Reading the interface between a minibinder and a TlpA family reductase

The binder covers a mixed surface on its target, a TlpA family protein disulfide reductase from Parabacteroides. Target strands and a neighbouring helix form a largely hydrophobic patch edged with polar and charged side chains, and the footprint continues across loops to a helix near the end of the chain. The 86-residue minibinder meets this surface mainly with its second helix. All complexes here are computed models, and every outcome is a prediction drawn from them, not a measurement.

Target sequence: MNIAEIPAEELFNAITTPYRGKVVFIDFWATWCGPCKAAMKQSEPVKKDFVGKDVVFLYLAGENSPKGTWEQMIPDIKGEHYRMTDAQWTYICNKFGVQGVPSYMVIAKDGTPKHFQVGFMAHPIFHGGGTSFTFLEYLSLL

Starting binder: SEVERRIRELMREMKRELREYEEMGFLKIKPTPKSDSPDDFYLVFNPPEDLDDPDFQRMMRVFERYRRELQNLIFELAREDLERSQ

Predicted starting complex, target first:
């Protein structure tokens, strides 16, 4: 689905409605986020338990993840991928109280958000990006 | 649910263990807006100029341990929803 022209306030419904009848596991991430990448590595063996189950893994990134880097990374991350515009990212994050990455949501089969976990690193738009993102990437090696 | 309760307990433990590092100036612990739980928070990291500072390195290991545990519980949350057949 090409999402670039979808109004920000309509995007969440547009990307979740096709998965009605399934649990949607949503992962808010960024290409520069070390803890996000560590969590994805941790999750790969666990995702095998969900093969054939009514669950979808939905990965949401924004424009501060460079498109080329994002395109290179997503083939290795099984699931549905969307790279949102800044307007779409900001609206959805404000709607759900997402303050940073990684953040997670679990959407029930009827489309209702049931559980929400707010992330551990501030979104760059709110706190300035700079060298702190490179630093957190380094710490994923601990 | 019981998994949700365990997540909130783990978040409280994480906040307690990170407070000493907030006092050292390595991060800020902020309440999550629009959360239905007072135990929800997010972190704003403030790394020192010397990234090899042993207190800072210890903090990051504490953070990573809790991040791993939280990830496990979030997957258990997804399993709960599948079992209910909603």
């Amino acid at each position: 689905m090409n999402i670039a022209e979808i109004p920000a306030e309509e995007l969440f419904n547009a990307i979740t409605t096709p998965y009605r009848g399934k649990v949607v596991f949503i992962d808010f991430w960024a290409t520069w986020c070390g803890p996000c990448k560590a969590a994805m590595k941790q999750s790969e063996p666990v995702k095998k338990d969900f093969v054939g189950k009514d669950v979808v893994f939905l990965y949401l990134a924004g424009e501060n993840s460079p498109k080329g880097t994002w395109e290179q990374m997503i083939p290795d991350i099984k699931g549905e991928h969307y790279r949102m515009t800044d307007a779409q990212w900001t609206y959805i994050c404000n709607k759900f109280g997402v303050q940073g990455v990684p953040s997670y949501m679990v959407i029930a089969k009827d489309g209702t958000p049931k559980h929400f976990q707010v992330g551990f690193m501030a979104h760059p738009i709110f706190h300035g990006g700079g060298t702190s993102f490179t630093f957190l990437e380094y710490l994923s090696l601990l | 649910s019981e998994v949700e309760r365990r997540i909130r307990e783990l978040m409280r433990e994480m906040k307690r263990e990170l407070r000493e590092y907030e006092e050292m100036g390595f991060l800020k612990i902020k309440p999550t807006p629009k959360s239905d739980s007072p135990d929800d928070f997010y972190l704003v990291f403030n790394p020192p100029e010397d990234l090899d500072d042993p207190d800072f390195q210890r903090m990051m290991r504490v953070f990573e341990r809790y991040r791993r545990e939280l990830q496990n519980l979030i997957f258990e949350l997804a399993r709960e929803d599948l079992e209910r057949s909603q």

Each step makes one or more replacements in the baseline, the best design so far. Residues belong to the binder unless marked as the target's.

1. Problem: What follows from F45Y in strand 2 together with R61Q in helix 2? Solution: The pair is predicted to be neutral, and the baseline stands. F45 rests against target M121, whereas tyrosine, with its added hydroxyl, only grazes target M121, A122, H123 and L141. Position 61 has no lasting contact as either arginine or glutamine.

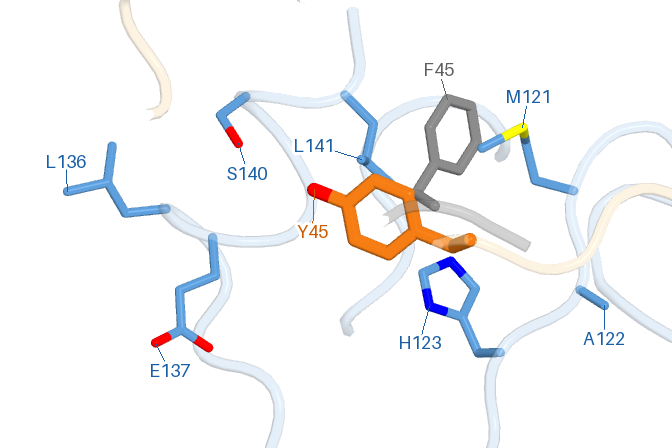
F45Y near target M121, A122, H123 and L141, with the old side chain gray, the new one orange and target residues blue. Dashes in these pictures mark polar contacts in a single prediction; the discussion ignores those that don't recur across predictions.

2. Problem: How does the design respond to K34M, in a loop? Solution: This replacement is predicted to be deleterious and is dropped. K34 donates a hydrogen bond to the backbone of target N94. Methionine has similar reach but no donor, and finds no steady partner. That loss may explain the result, although the contacts of R67 and Q71 also change.

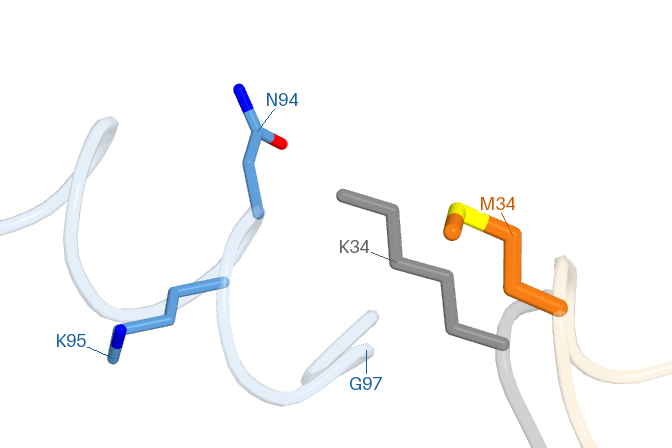
K34M beside target N94, K95 and G97.

3. Problem: What does the loop replacement D40N do? Solution: It is predicted to be beneficial and enters the baseline. D40 has no persistent contact, while N40 forms a hydrogen bond with the backbone of target Q117. The amide keeps the size of aspartate, sheds its charge and can donate hydrogen bonds, which plausibly suits exposed backbone.

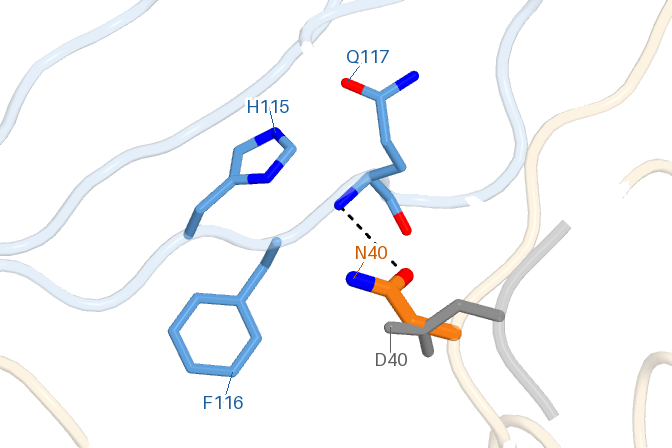
D40N alongside target H115, F116 and Q117.

4. Problem: What happens with P47E in a loop and I74Q in helix 2? Solution: Together they are predicted to be strongly deleterious, and neither is kept. In the baseline, P47 touches target F133 and I74 lies against target F25 and Y104. The variant cannot be placed reliably on the target. Polar side chains probably suit these aromatic surfaces poorly, but the two effects cannot be separated.

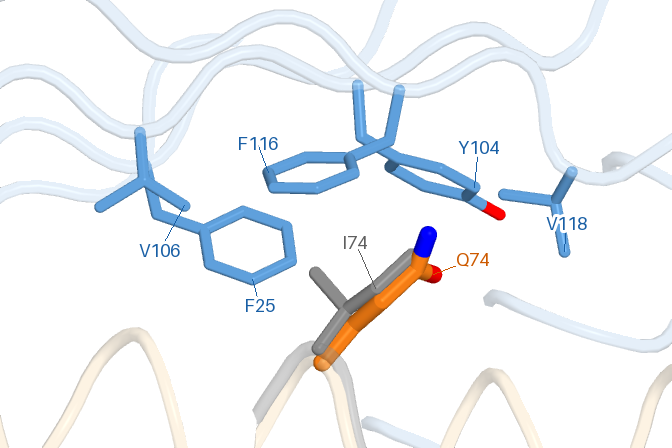
I74Q laid onto the earlier design's pose, among target F25, Y104, V106, F116 and V118.

5. Problem: How do I7A in helix 1 and L77V in helix 2 fare? Solution: The combination is predicted to be strongly deleterious and is discarded. I7 and L77 both lean on target F116. After shortening, the binder shifts: A7 meets target F135, V77 has no steady partner, and R68, Q71 and N72 lose contacts with target Q42. The missing hydrophobic bulk may have helped position the helices.

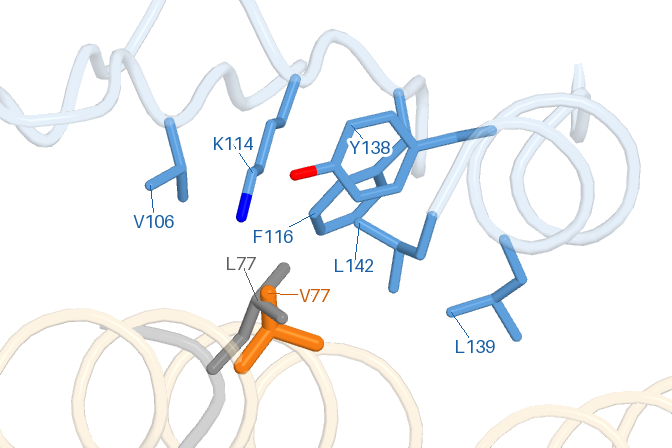
L77V with target V106, K114, F116, Y138, L139 and L142.

6. Problem: What is the effect of L82H, near the end of helix 2? Solution: The change is predicted to be deleterious, so leucine stays. L82 contacts target V23, F50, K53 and D54. Histidine keeps target K53 and D54 and adds target V55, but leaves target V23 and F50, while F75 loses target K47 and F50. New contacts from strand 2 to target G119 apparently cannot offset a polar ring at this hydrophobic patch.

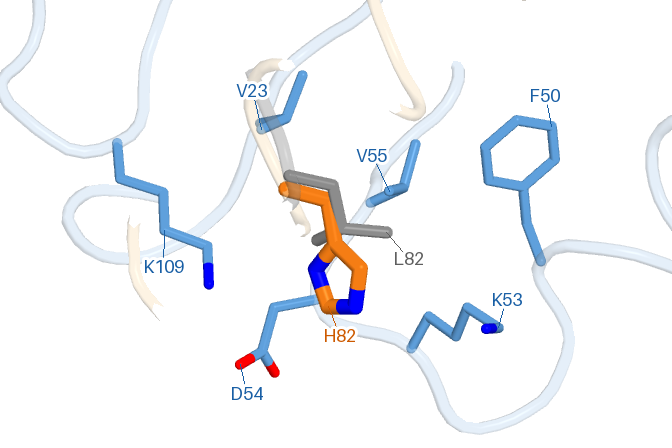
L82H among target V23, F50, K53, D54 and V55.

7. Problem: What comes of E4S in helix 1 with P33I in a loop? Solution: This step is predicted to be deleterious, leaving the baseline unchanged. E4 forms a salt bridge with target K114, which short, uncharged serine gives up. I33 stays against target Q99 and adds a hydrogen bond through its backbone. Either the lost charge pair or the loss of proline's rigidity could be responsible.

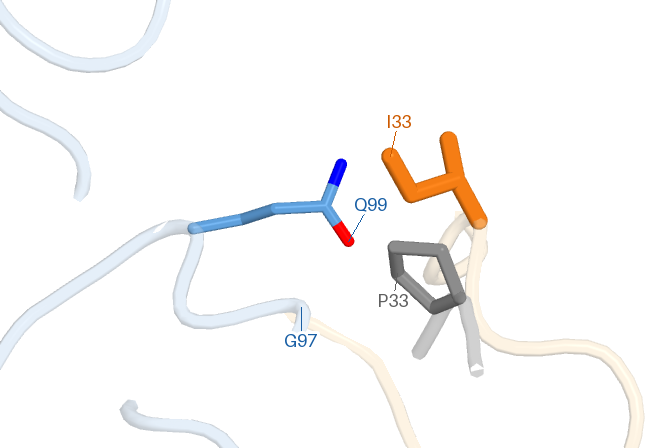
P33I next to target G97 and Q99.

8. Problem: What does K34G do in its loop? Solution: Glycine is predicted to be deleterious, and lysine remains. The hydrogen bond to the backbone of target N94 disappears, and R68 and Q71 lose contacts with target Q42. Methionine and glycine differ greatly in size and flexibility, so their shared outcome suggests that lysine's amino group matters.

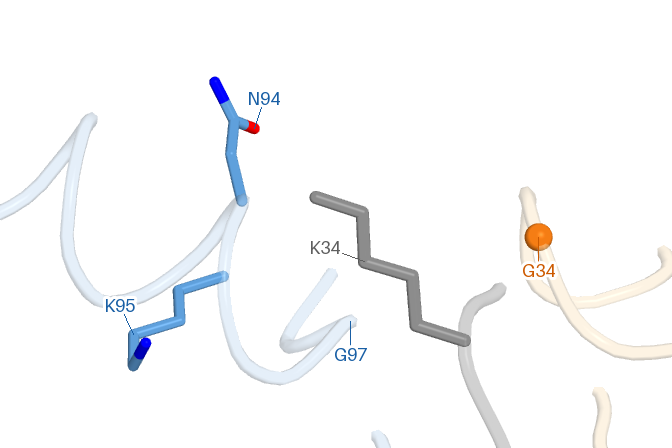
K34G near target N94, K95 and G97.

9. Problem: How does D81A in helix 2 compare with the baseline? Solution: It is predicted to be beneficial and is carried forward. D81 makes a salt bridge with target K114, whereas alanine settles against target V23. A carboxylate beside a hydrophobic patch may cost more in lost hydration than its salt bridge repays, and alanine also favors a helix.

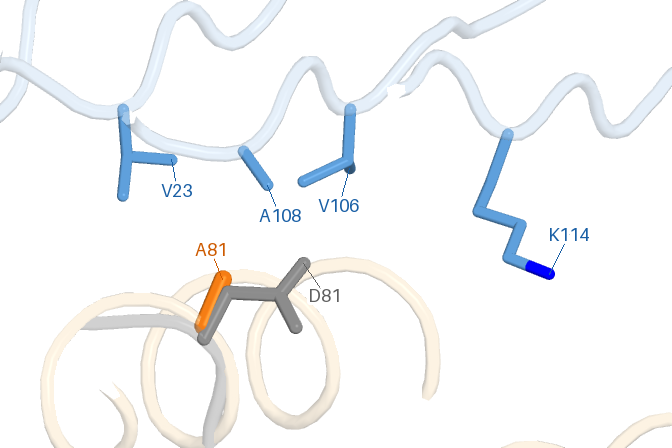
D81A with target V23, V106, A108 and K114.

10. Problem: What if helix 2 takes both A78S and A81R? Solution: The pair is predicted to be strongly deleterious, and both alanines stay. In the baseline, A78 sits against target F50 and A81 against target V23. The variant has no dependable binding orientation, so its contacts are unknown. Added polarity or bulk may disrupt this close fit, though neither replacement is isolated.

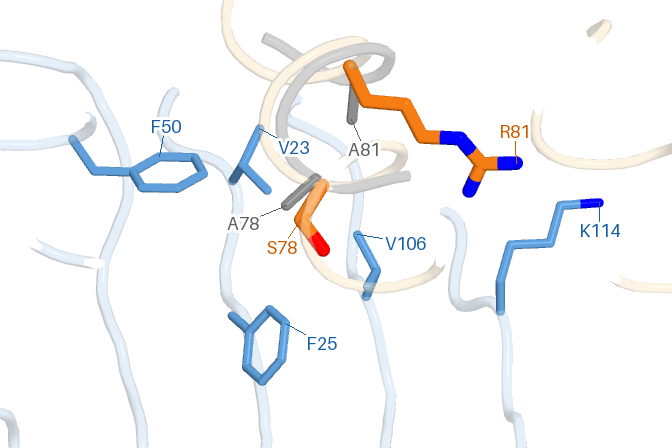
A78S and A81R laid onto the earlier design's pose, near target V23, F25, F50, V106 and K114.

11. Problem: What do two aromatic replacements, E4W in helix 1 and R67F in helix 2, bring? Solution: They are predicted to be deleterious and are set aside. E4 now only brushes target K114, and W4 lies against target F116. F67 keeps target P35 and A39 and reaches target P102 and V118, but lacks arginine's contact with target A38 and hydrogen bond to target Q42. R68 and Q71 also lose contacts with that glutamine, a possible source of the penalty.

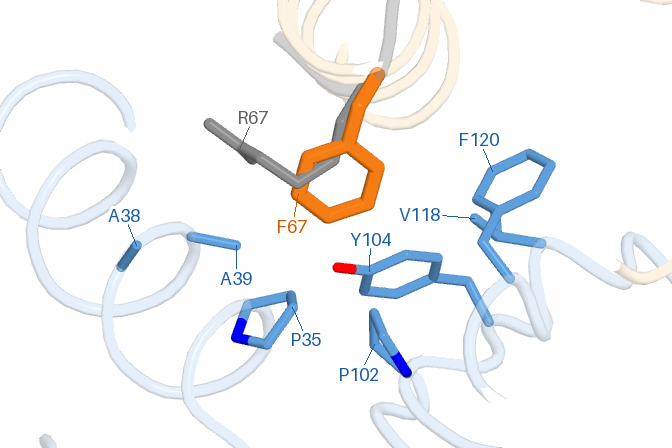
R67F among target P35, A38, A39, P102 and V118.

12. Problem: Where do M60I and F63N, both in helix 2, leave the design? Solution: The step is predicted to be neutral and is not adopted. M60 rests on target Y138, while I60 merely skims target Y138 and L142. Position 63 trades target P35 for target F120. This stretch seems tolerant, unless opposing effects cancel.

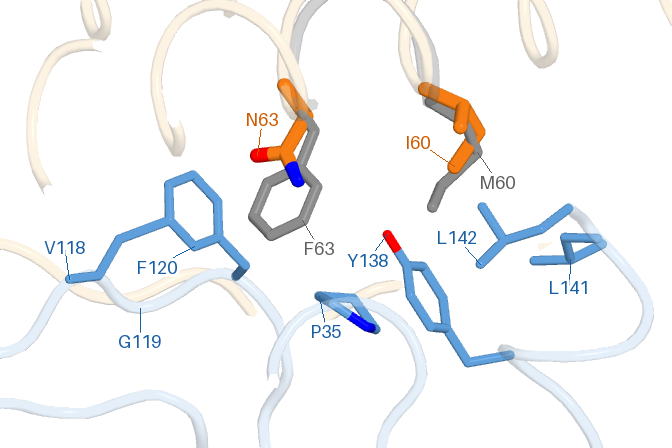
M60I and F63N with target P35, F120, Y138 and L142.

13. Problem: What results from F45I in strand 2 and N72D in helix 2? Solution: These replacements are predicted to be neutral, so the baseline holds. Isoleucine sits more fully against target F120, which F45 only grazes in this baseline. Aspartate preserves asparagine's hydrogen bond to target Q42. Each side chain can plausibly do its predecessor's job.

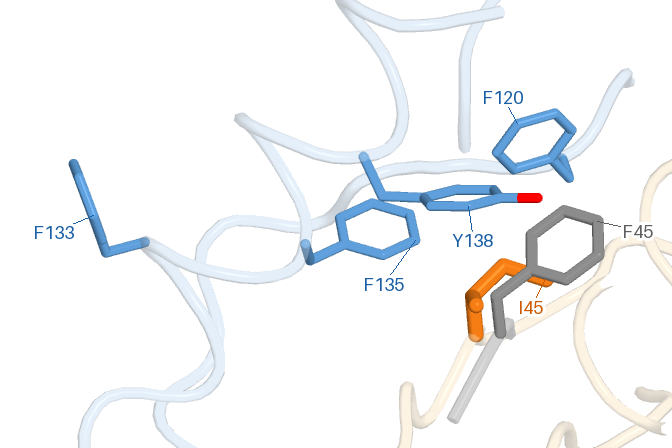
F45I beside target F120, F133, F135 and Y138.

14. Problem: How does helix 2 take L70K and R79K? Solution: The result is predicted to be deleterious, and both are dropped. K79 retains arginine's salt bridge with target D49 and its contact with target F50. L70 touches target V118, whereas K70 hydrogen-bonds to that residue's backbone and lies along target Q117 and F120. Partly burying a charge at position 70 is a plausible cost, but neither replacement is tested alone.

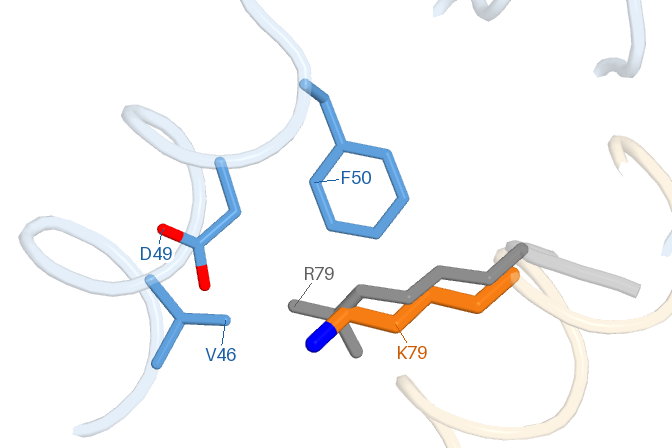
R79K near target V46, D49 and F50.

15. Problem: What is the consequence of F75L in helix 2? Solution: Leucine is predicted to be neutral, and the baseline keeps phenylalanine. Both contact target F25, S43, V46 and F57, but the smaller leucine no longer reaches target K47 and F50. This pocket appears to accept a substantial hydrophobic side chain without requiring a ring.

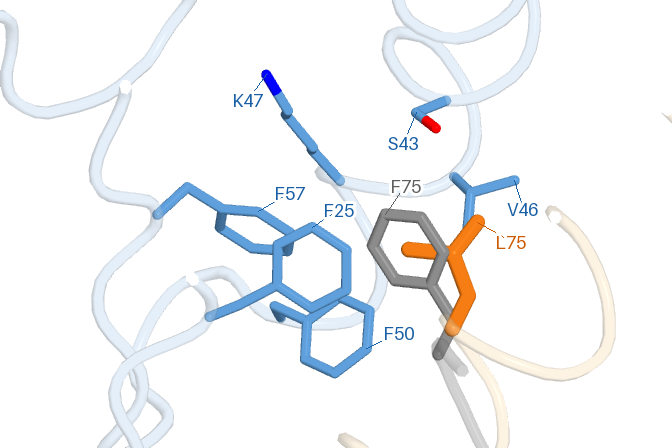
F75L among target F25, S43, V46, K47, F50 and F57.

16. Problem: What do R8Y in helix 1 and Q71L in helix 2 produce? Solution: The pair is predicted to be beneficial, and both join the baseline. Position 8 has no steady target contact before or after. Leucine keeps glutamine's packing against target A39, Q42 and Y104 while giving up the hydrogen bond to that tyrosine. A nonpolar side chain may be cheaper to bury here, although a contribution from R8Y cannot be excluded.

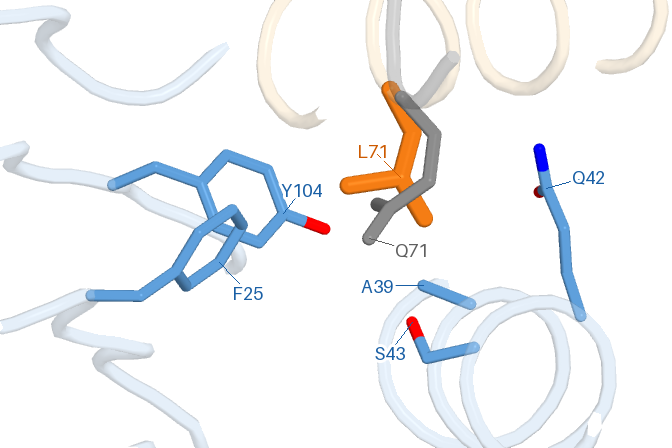
Q71L with target F25, A39, Q42, S43 and Y104.

17. Problem: How do L51M in a loop and N72L in helix 2 play out? Solution: They are predicted to be neutral and are not retained. Methionine rests on target Y138 just as leucine does. L72 gives up the hydrogen bond to target Q42 and only brushes target Q42 and V46, suggesting that this particular bond is dispensable.

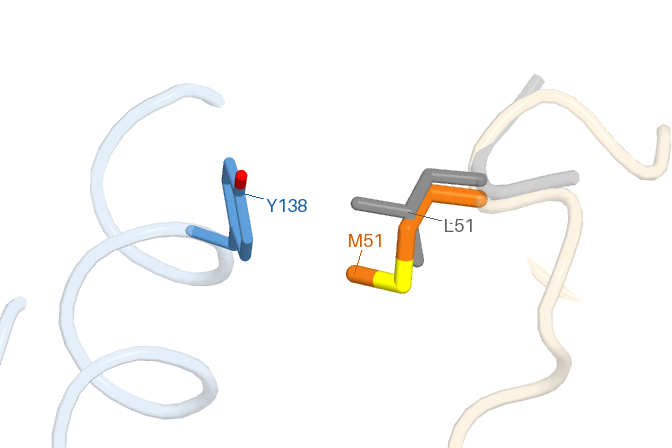
L51M beside target Y138.

18. Problem: What happens when helix 2 carries A78R? Solution: This replacement is predicted to be strongly deleterious, so alanine remains. A78 fits against target F25 and F50, and with arginine no trustworthy arrangement of the complex emerges. A long, charged side chain probably has no room between the helix and these rings, consistent with the close fit inferred in step 10.

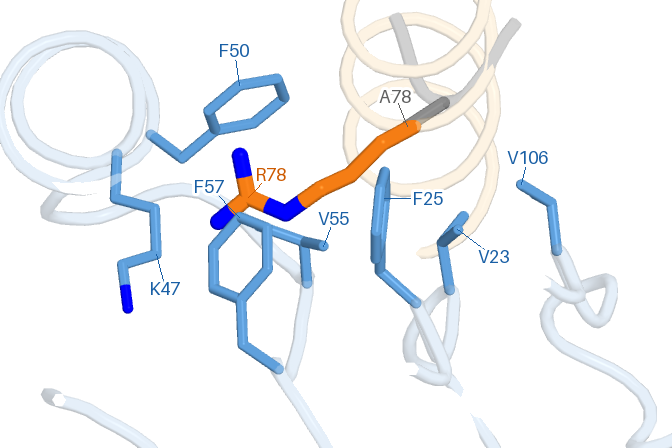
A78R laid onto the earlier design's pose, among target V23, F25, F50, V55 and F57.

19. Problem: What does L71K do in helix 2? Solution: Lysine is predicted to be deleterious and is not kept. L71 contacts target A39, Q42 and Y104. K71 lies against target F25 and Y104, forms a salt bridge with target D27 and hydrogen-bonds to target S43. These bonds probably fail to repay the burial of a charge, in keeping with the leucine design also outranking the glutamine one.

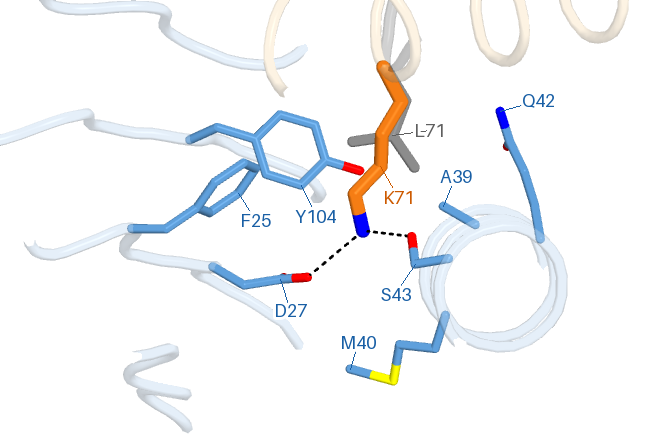
L71K near target F25, D27, A39, Q42, S43 and Y104.

The best design overall comes from step 16 and carries R8Y, D40N, Q71L and D81A. Relative to the start, this set is predicted to be strongly beneficial, and the interface is modelled with confidence. The N40 hydrogen bond from step 3 is not among the final contacts, so that explanation remains tentative.

Final binder: SEVERRIYELMREMKRELREYEEMGFLKIKPTPKSDSPDNFYLVFNPPEDLDDPDFQRMMRVFERYRRELLNLIFELAREALERSQ

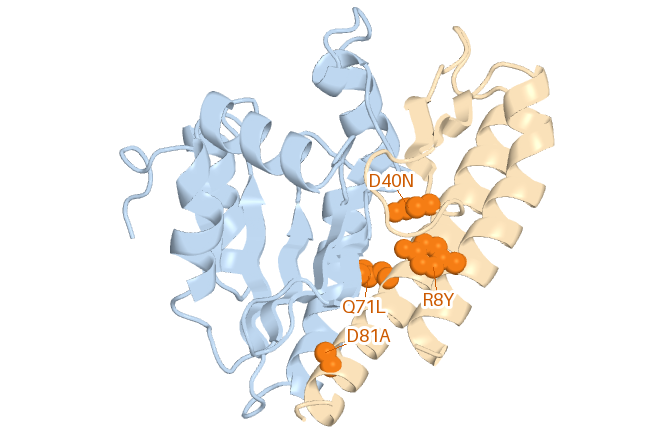
The whole final complex, with the target pale blue, the binder pale orange and side chains that differ from the start as orange spheres.

What does this target want from a binder? The predictions favor a hydrophobic face on helix 2: L71 and I74 against target Y104, phenylalanine or leucine at 75 against target F25 and F57, L77 beside target V106, and L82 over target V23 and F50. Between these larger side chains, they favor small alanines at 78 and 81. Around that core, the preferred designs keep K34 bonded to the backbone of target N94, R67 bonded to target Q42, a positive charge at 79 facing target D49, and asparagine rather than aspartate at 40. Several of these preferences rest on paired replacements, as does the apparent tolerance at 45, 51, 60, 63 and 72. The predictions argue against adding charge or polarity to the hydrophobic face, crowding position 78, or shortening I7 and L77 together, and they do not reward a new hydrogen bond or salt bridge for its own sake.